How does a binder grip a surface where greasy and polar groups lie side by side? This site, on a DUF1579 family protein from a Cyclobacteriaceae bacterium, consists mostly of strands bearing aromatic and aliphatic side chains, interspersed with glutamines and charged residues. The binder is a nanobody, whose three loops, CDR1 to CDR3, face this mixture.

Target sequence: MKLTLKILAVLLTLGAQLKAQESPMAVKTKIDKLSSLVGTWEGTGWYQQGPDKRYEIRQTENVESKLNGTLLLVEGRGFVNDSLAFNAMAFFSYNPYKKQYVIESHLMDGKATVATGSFRENGSFEWGFTFPNNQGQIRYIITFDENNWHESGEYSRDGNQWFKTFEMNLTKKD

Starting nanobody: DVQLQASGGGSVQAGGSLRLSCVASQNLYPFHSLGWYRQVPGSQRERVALIFMSLTDYAGSVEGRFTISRDNAKNSIYLQMNNLKPEDSAVYYCRASFPDTYWGQGTQVTVSS

This is the structural model for those sequences.
């Protein structure tokens, strides 16, 4: 804590409640819960194009631990008939003040997004975002262990009825 | 609700080119299935081109002549129509779908021989 003893004493005498600042070790501990994702991954899945058709895909994901274990760098690529159909790069980090994971993504079209995530009670990791103007929300659910990565993407207009739009099953390479 | 406004239609001679534009009232995201359809009076609306992420799909009658594209920063999709033929004459509609389907107003394309 960079606060001096005088600052702490003043806050206590004023009856103010000090919030404990989470240490860098607490952030590393939160990111470490995702550390089995680190590595090179390959597998198959599908993307749903609205009501029109489903594209079978080959997917790769490369995940690196960065910044002394406080950040994961993720790059995903989806291929349809050997053509690159989807490519994104993301940072997984943890905000200790809001107590949530943050996923900052950059897409092929130059757009950037910021999403939040958390672990579900069953141990899977859920992340996603809400679209502006009441356009619904997307969630991604990752179930993983040291050698397996299953992920599904779902859309909902109202938060009650969910439509699966994406799914992949990856195995770790190396 | 997504509102779509199509424009860029007109009259051209066979062999000419036109560029259709469709502007959405709200953000277009990669998960949206976007496309152009066309309709001649008395017929069913037919698919011309679809775009999804970086994937495109064309009706056989327009492949090699038409190109669909999008500019997500402008919430727009486009249809570049080259080497136009009289059978391309129709009202052209843009569509966005996920999971609900939204249609734009039509824009008339007329190709004279």
């Amino acid at each position: 804590m960079k606060l001096t003893l005088k600052i702490l004493a003043v806050l206590l005498t004023l009856g103010a409640q000090l919030k404990a600042q989470e240490s860098p070790m607490a952030v590393k501990t939160k990111i470490d819960k995702l550390s089995s994702l680190v590595g090179t991954w390959e597998g198959t899945g599908w993307y749903q194009q609205g009501p029109d058709k489903r594209y079978e895909i080959r997917q790769t994901e490369n995940v690196e631990s960065k910044l002394n274990g406080t950040l994961l760098l993720v790059e995903g690529r989806g291929f349809v008939n050997d053509s690159l159909a989807f490519n994104a790069m993301a940072f997984f980090s943890y905000n200790p003040y809001k107590k949530q994971y943050v996923i900052e993504s950059h897409l092929m079209d130059g757009k950037a997004t910021v999403a939040t995530g958390s672990f579900r009670e069953n141990g899977s990791f859920e992340w996603g975002f809400t679209f502006p103007n009441n356009q619904g929300q997307i969630r991604y659910i990752i179930t993983f262990d040291e050698n397996n990565w299953h992920e599904s993407g779902e859309y909902s207009r109202d938060g009650n009825q969910w439509f699966k739009t994406f799914e992949m099953n990856l195995t770790k390479k190396d | 609700d997504v509102q779509l406004q199509a424009s860029g239609g007109g009259s051209v001679q066979a062999g000419g080119s036109l560029r259709l534009s469709c502007v959405a009232s709200q953000n277009l995201y990669p998960f949206h299935s976007l496309g152009w359809y066309r309709q001649v009076p008395g017929s069913q609306r037919e698919r011309v081109a679809l775009i999804f992420m970086s994937l495109t799909d064309y009706a056989g009658s327009v492949e090699g002549r038409f190109t669909i594209s999008r500019d997500n920063a402008k919430n727009s999709i486009y249809l570049q129509m080259n080497n136009l033929k009289p059978e391309d004459s129709a009202v052209y509609y843009c569509r966005a779908s996920f999971p609900d389907t939204y249609w734009g107003q039509g824009t008339q394309v007329t190709v004279s021989s």

Every structure here is computed, and every verdict on binding is a prediction drawn from a modelled interface, not a measurement. Numbering runs sequentially along each chain, without an antibody scheme. Each variant is compared with the parent, the best design so far.

Q: Does Y to F at position 102 do anything to binding at all?

A: Not really, it is predicted to be neutral. In CDR3, Y102 hydrogen-bonds to target R157, while phenylalanine, lacking the hydroxyl, only grazes it. That bond appears dispensable. The parent stays.

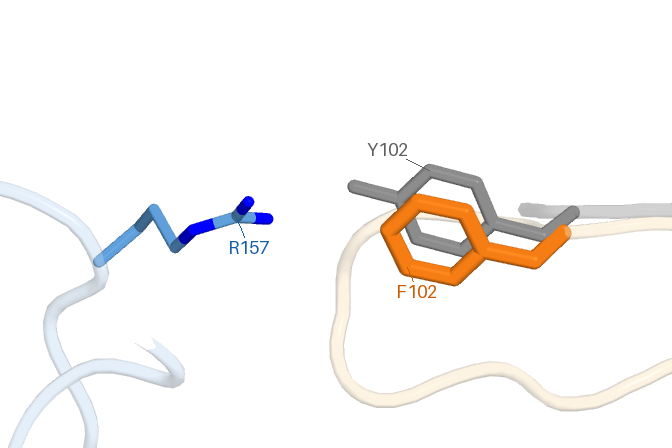
Y to F at position 102 beside target R157, with the old side chain gray, the new one orange and the target blue. These views use one predicted model apiece and draw its polar contacts as dashes; the text follows the consensus of the predictions, so the two can differ.

Q: What is the best estimate for D to L at position 57: stronger, weaker or preserved binding?

A: Much weaker, by this estimate. D57, in CDR2, only brushes target K53 and Y55, yet the leucine variant cannot be placed reliably on the target. Such faint contacts do not explain the loss, and the swap is dropped.

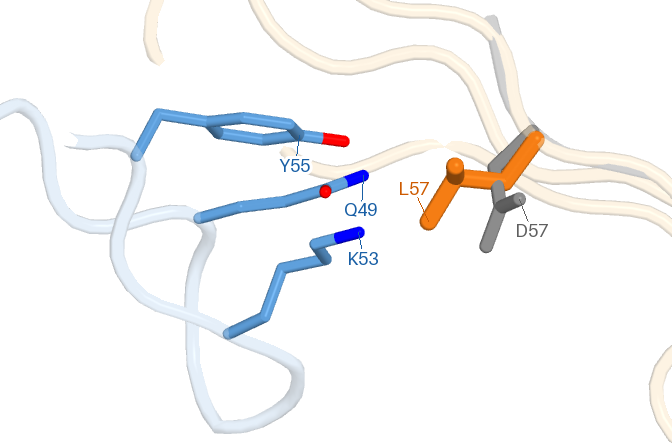
D to L at position 57, laid onto the parent's pose, with target Q49, K53 and Y55.

Q: Suppose someone swaps S to N at position 33 and F to E at position 52. Is that an upgrade?

A: No, a large predicted downgrade, with no trustworthy pose. S33, in CDR1, hydrogen-bonds to target Q49 and D52, and F52, in CDR2, rests against target Y47, Q48, Q49 and Y55. A charge probably suits that aromatic patch poorly, but either swap could be responsible. Neither is kept.

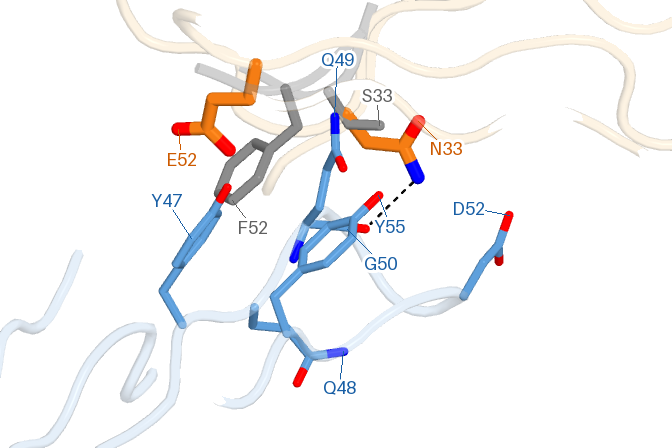
S to N at position 33 and F to E at position 52, with target Y47, Q49, D52 and Y55.

Q: Is F to T at position 52 likely to hurt the interaction, or help it?

A: It likely hurts a great deal, and the modelled pose is again uncertain. This swap isolates position 52, suggesting that small, polar threonine cannot replace a ring spread across target Y47, Q49 and Y55. F52 stays.

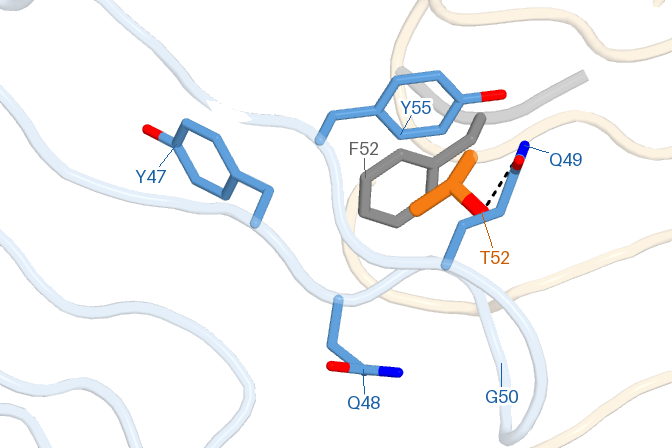
F to T at position 52, with target Y47, Q48, Q49 and Y55.

Q: Do L to W at position 55 and S to Q at position 97 do anything to binding?

A: Yes, they are predicted to weaken it sharply, leaving no dependable pose. L55, in CDR2, nestles against target Y55, V80 and A85, while S97, in CDR3, skims target G50 and P51. Both replacements are bigger, so crowding is plausible at either spot. The parent stands.

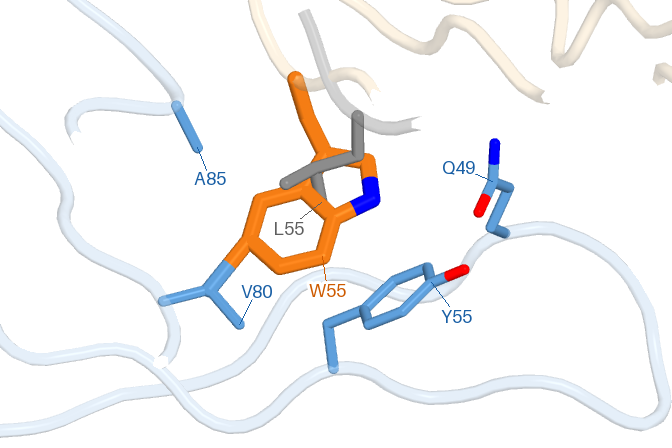
L to W at position 55, with target Y55, V80 and A85.

Q: Does S to A at position 54 strengthen, weaken or preserve binding?

A: Preserves it, by this estimate. In CDR2, the S54 hydroxyl hydrogen-bonds to the backbone of target L84 and A85. Alanine gives that up but keeps a backbone-to-backbone bond with A85 and packing against A85 and M108. The hydroxyl seems optional, though the parent is unchanged.

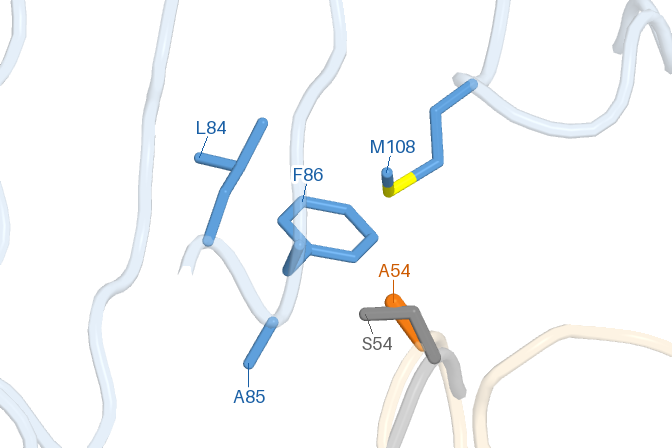
S to A at position 54, with target L84, A85 and M108.

Q: Suppose we swap S to L at position 54 and P to V at position 99. Would that be an upgrade?

A: Yes, a predicted upgrade. L54 retains the backbone bond to target A85 and adds packing on target L84, a natural partner for a greasy side chain. In CDR3, V99 keeps proline's contact with target Y155 but loses F163. The pose also shifts, bringing binder P30 onto target F86 and letting the backbone of binder F31 bond to target Q49. The credit cannot be divided, and both swaps enter the new parent.

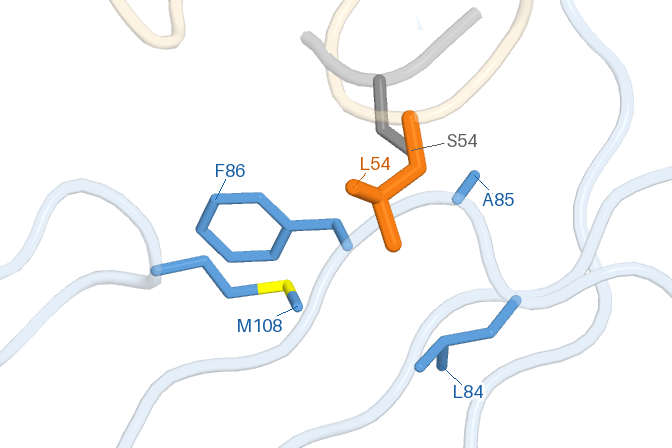
S to L at position 54, with target L84, A85 and M108.

Q: Are M to F at position 53 and F to S at position 98 likely to hurt or help?

A: They likely hurt badly, and no convincing pose emerges. M53, in CDR2, fits against target Y47, A85 and F86, while F98, in CDR3, covers target I138, Y155 and T165. A rigid ring may not fit where methionine bends, or serine may leave a hydrophobic patch bare. Both are discarded.

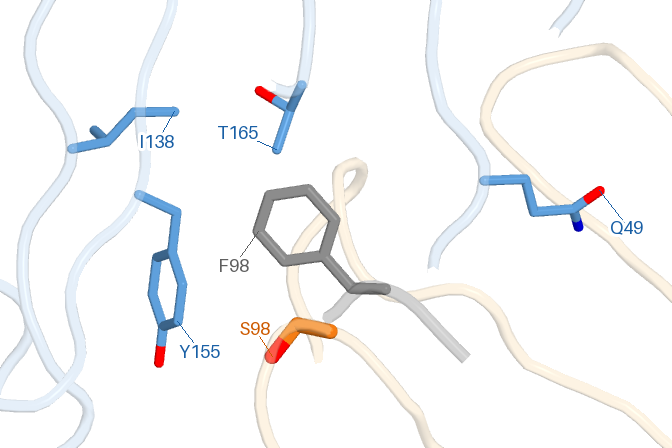
F to S at position 98, with target I138, Y155 and T165.

Q: Does S to V at position 97 make any difference to binding?

A: Yes, it is predicted to strengthen it. Serine hardly reaches target Q49, whereas valine packs against it, and the backbone of binder D1 gains a hydrogen bond to target Q135. Glutamine has a nonpolar stem, which valine's methyl groups may cover well. This variant becomes the parent.

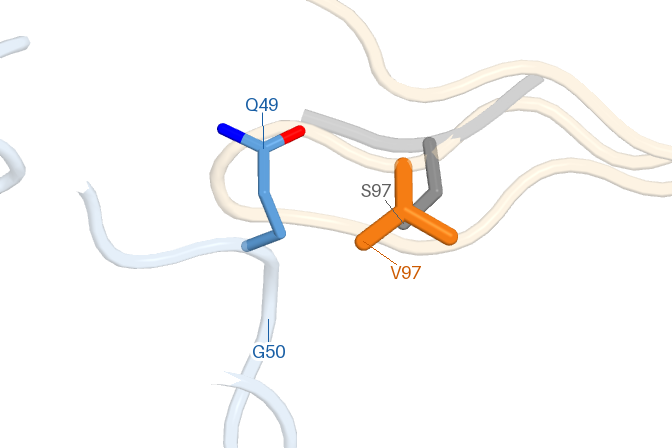
S to V at position 97, with target Q49 and G50.

Q: What is the best estimate for H to N at position 32 together with L to M at position 34?

A: Stronger binding, by this estimate. Both lie in CDR1, where position 32 only grazes target Q49 and position 34 makes no lasting target contact, before or after. Elsewhere, binder Q26 and S33 gain hydrogen bonds to target Q135 and Q49, and binder L28 settles on target F131, while D1 loses its bond. The effect may be indirect, through the loop's shape. The pair is carried forward.

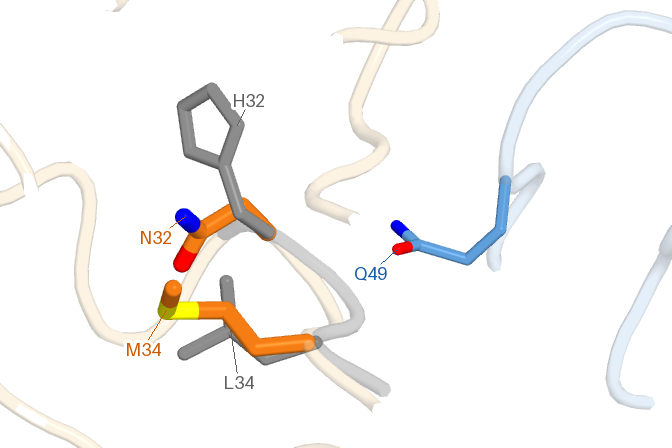
H to N at position 32 and L to M at position 34, with target Q49.

Q: Suppose someone swaps F to E at position 31 and V to T at position 97. An upgrade?

A: No, a steep predicted downgrade. F31, in CDR1, lies against target F129, F131 and I138, and glutamate trades that packing for a hydrogen bond to target Y140. Threonine, though shaped like valine, loosens the contact with target Q49. Both swaps put polar groups in place of nonpolar packing, which probably explains the loss. Neither is kept.

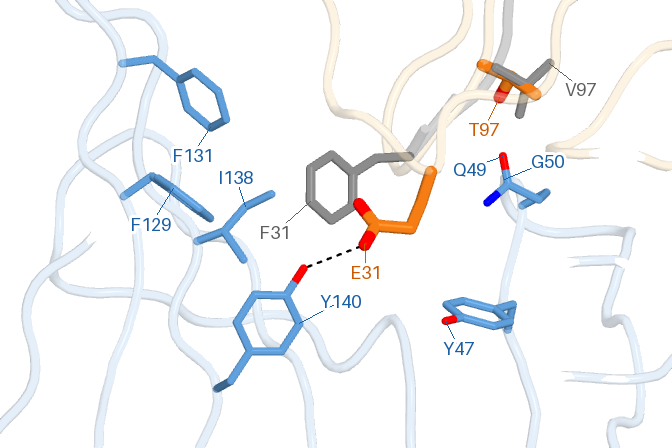
F to E at position 31 and V to T at position 97, with target Q49, F129, F131, I138 and Y140.

Q: Is Y to T at position 102 likely to hurt the interaction, or help it?

A: Neither, the predicted interaction stays about the same. Threonine loses the hydrogen bond to target R157 and makes no stable contact in its place, so even the ring seems unnecessary. The parent keeps Y102.

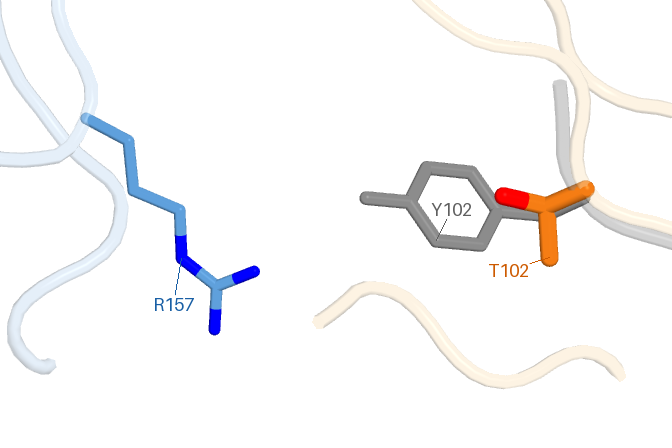
Y to T at position 102, with target R157.

Q: Does D to E at position 57 do anything to binding?

A: Not really, it is neutral in the model. Aspartate has no lasting contact, while the longer glutamate forms a salt bridge with target K53. However, binder R47 now sits near that lysine, a like charge, and binder Y102 loses its bond to target R157. Gains and losses may cancel, and the parent stays.

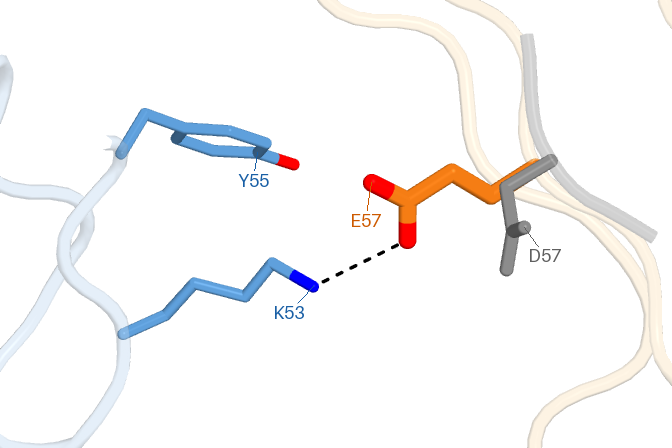
D to E at position 57, with target K53 and Y55.

Q: Do M to V at position 53 and L to Y at position 54 strengthen, weaken or preserve binding?

A: They weaken it greatly, by this estimate. The shorter valine still touches target A85 and F86 but no longer reaches Y47. Tyrosine keeps only target M108, losing the packing on L84 and A85 and the backbone bond. One residue may be too short, the other too bulky, or both. The pair is dropped.

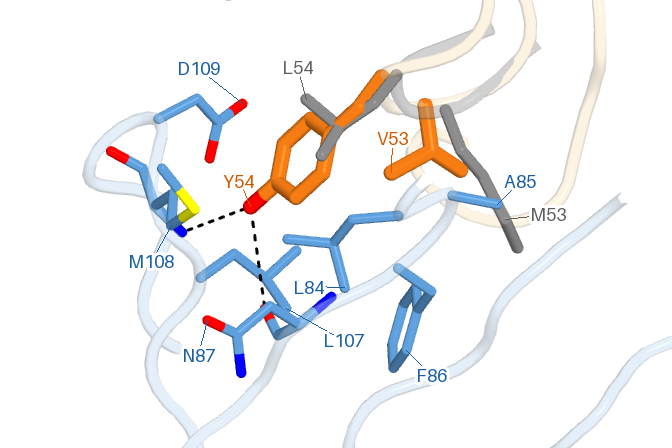
M to V at position 53 and L to Y at position 54, with target L84, A85, F86 and M108.

Q: Suppose we swap L to F at position 55. Would that be an upgrade?

A: No, a predicted downgrade. Phenylalanine keeps target Y55 and V80 but loses A85. A flat ring seems to fit here less well than branched leucine, in line with the earlier tryptophan variant, although that carried a second swap. L55 stays.

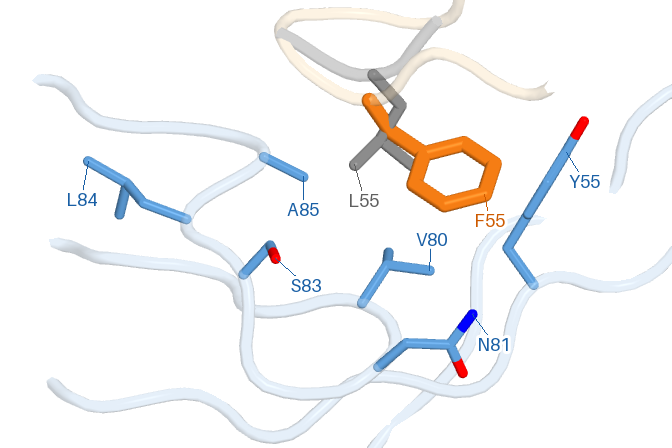
L to F at position 55, with target Y55, V80 and A85.

Q: Is F to W at position 52 likely to hurt or help?

A: It likely hurts considerably. Tryptophan meets the same target residues, Y47, Q49 and Y55, and binder R95 gains a salt bridge to target D52. But binder L28, P30 and F31 lose their packing on target F131, F86 and F129, respectively. The larger ring may push CDR1 out of place. The parent keeps F52.

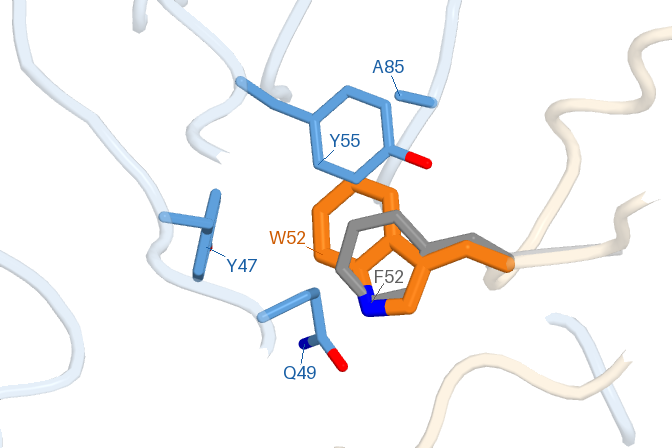
F to W at position 52, with target Y47, Q49 and Y55.

Q: Do S to G at position 33 and F to L at position 98 change binding at all?

A: Yes, they are predicted to weaken it severely. Glycine loses serine's hydrogen bonds to target Q49. Leucine holds target Y155 but loses I138, T165 and a backbone bond to G50, and CDR1 contacts rearrange. Both smaller residues give up contacts, so either could be to blame. Neither is kept.

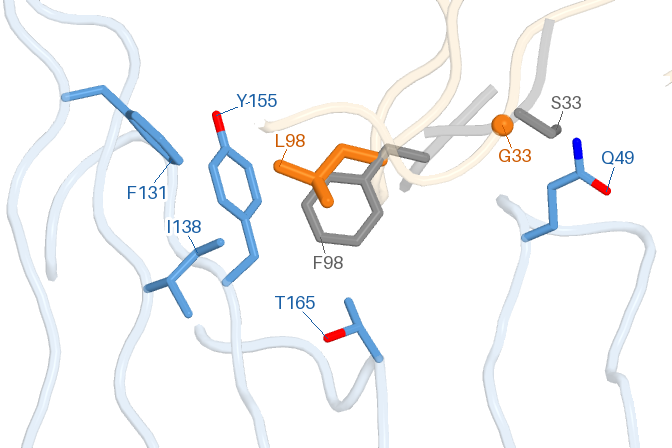
S to G at position 33 and F to L at position 98, with target Q49, I138, Y155 and T165.

The best design overall carries H to N at position 32, L to M at position 34, S to L at position 54, S to V at position 97 and P to V at position 99. It is predicted to bind far better than the start, with a confidently modelled interface.

Final nanobody: DVQLQASGGGSVQAGGSLRLSCVASQNLYPFNSMGWYRQVPGSQRERVALIFMLLTDYAGSVEGRFTISRDNAKNSIYLQMNNLKPEDSAVYYCRAVFVDTYWGQGTQVTVSS

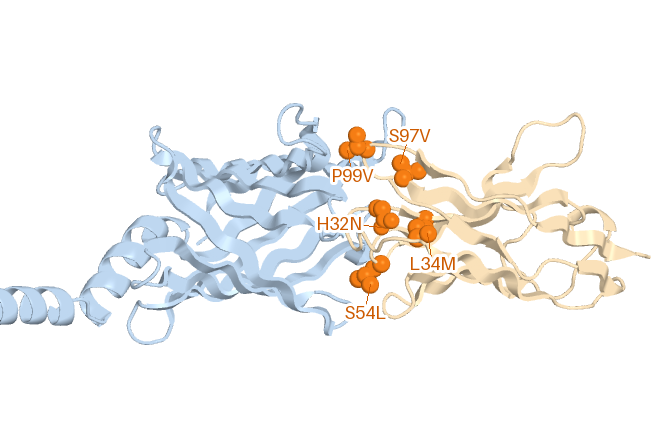
The whole final complex, target pale blue and binder pale orange, with side chains that differ from the start as orange spheres.

So what does this target want? The predictions favor closely fitted nonpolar side chains. The clearest cases are binder F52 against target Y47, Q49 and Y55, binder L55 against target Y55, V80 and A85, and binder V97 against target Q49. Paired swaps suggest, less firmly, keeping phenylalanine at 31 for target F129, F131 and I138, and at 98 for target I138, Y155 and T165. They also point to flexible methionine at 53, leucine at 54 with its backbone bond to target A85, and serine at 33 to hydrogen-bond with target Q49.

The predictions disfavor larger rings at 52 and 55, polar replacements for the packed phenylalanines, and leucine at 57, where either acid serves. Position 102 is tolerant, and an extra salt bridge does not by itself promise a gain.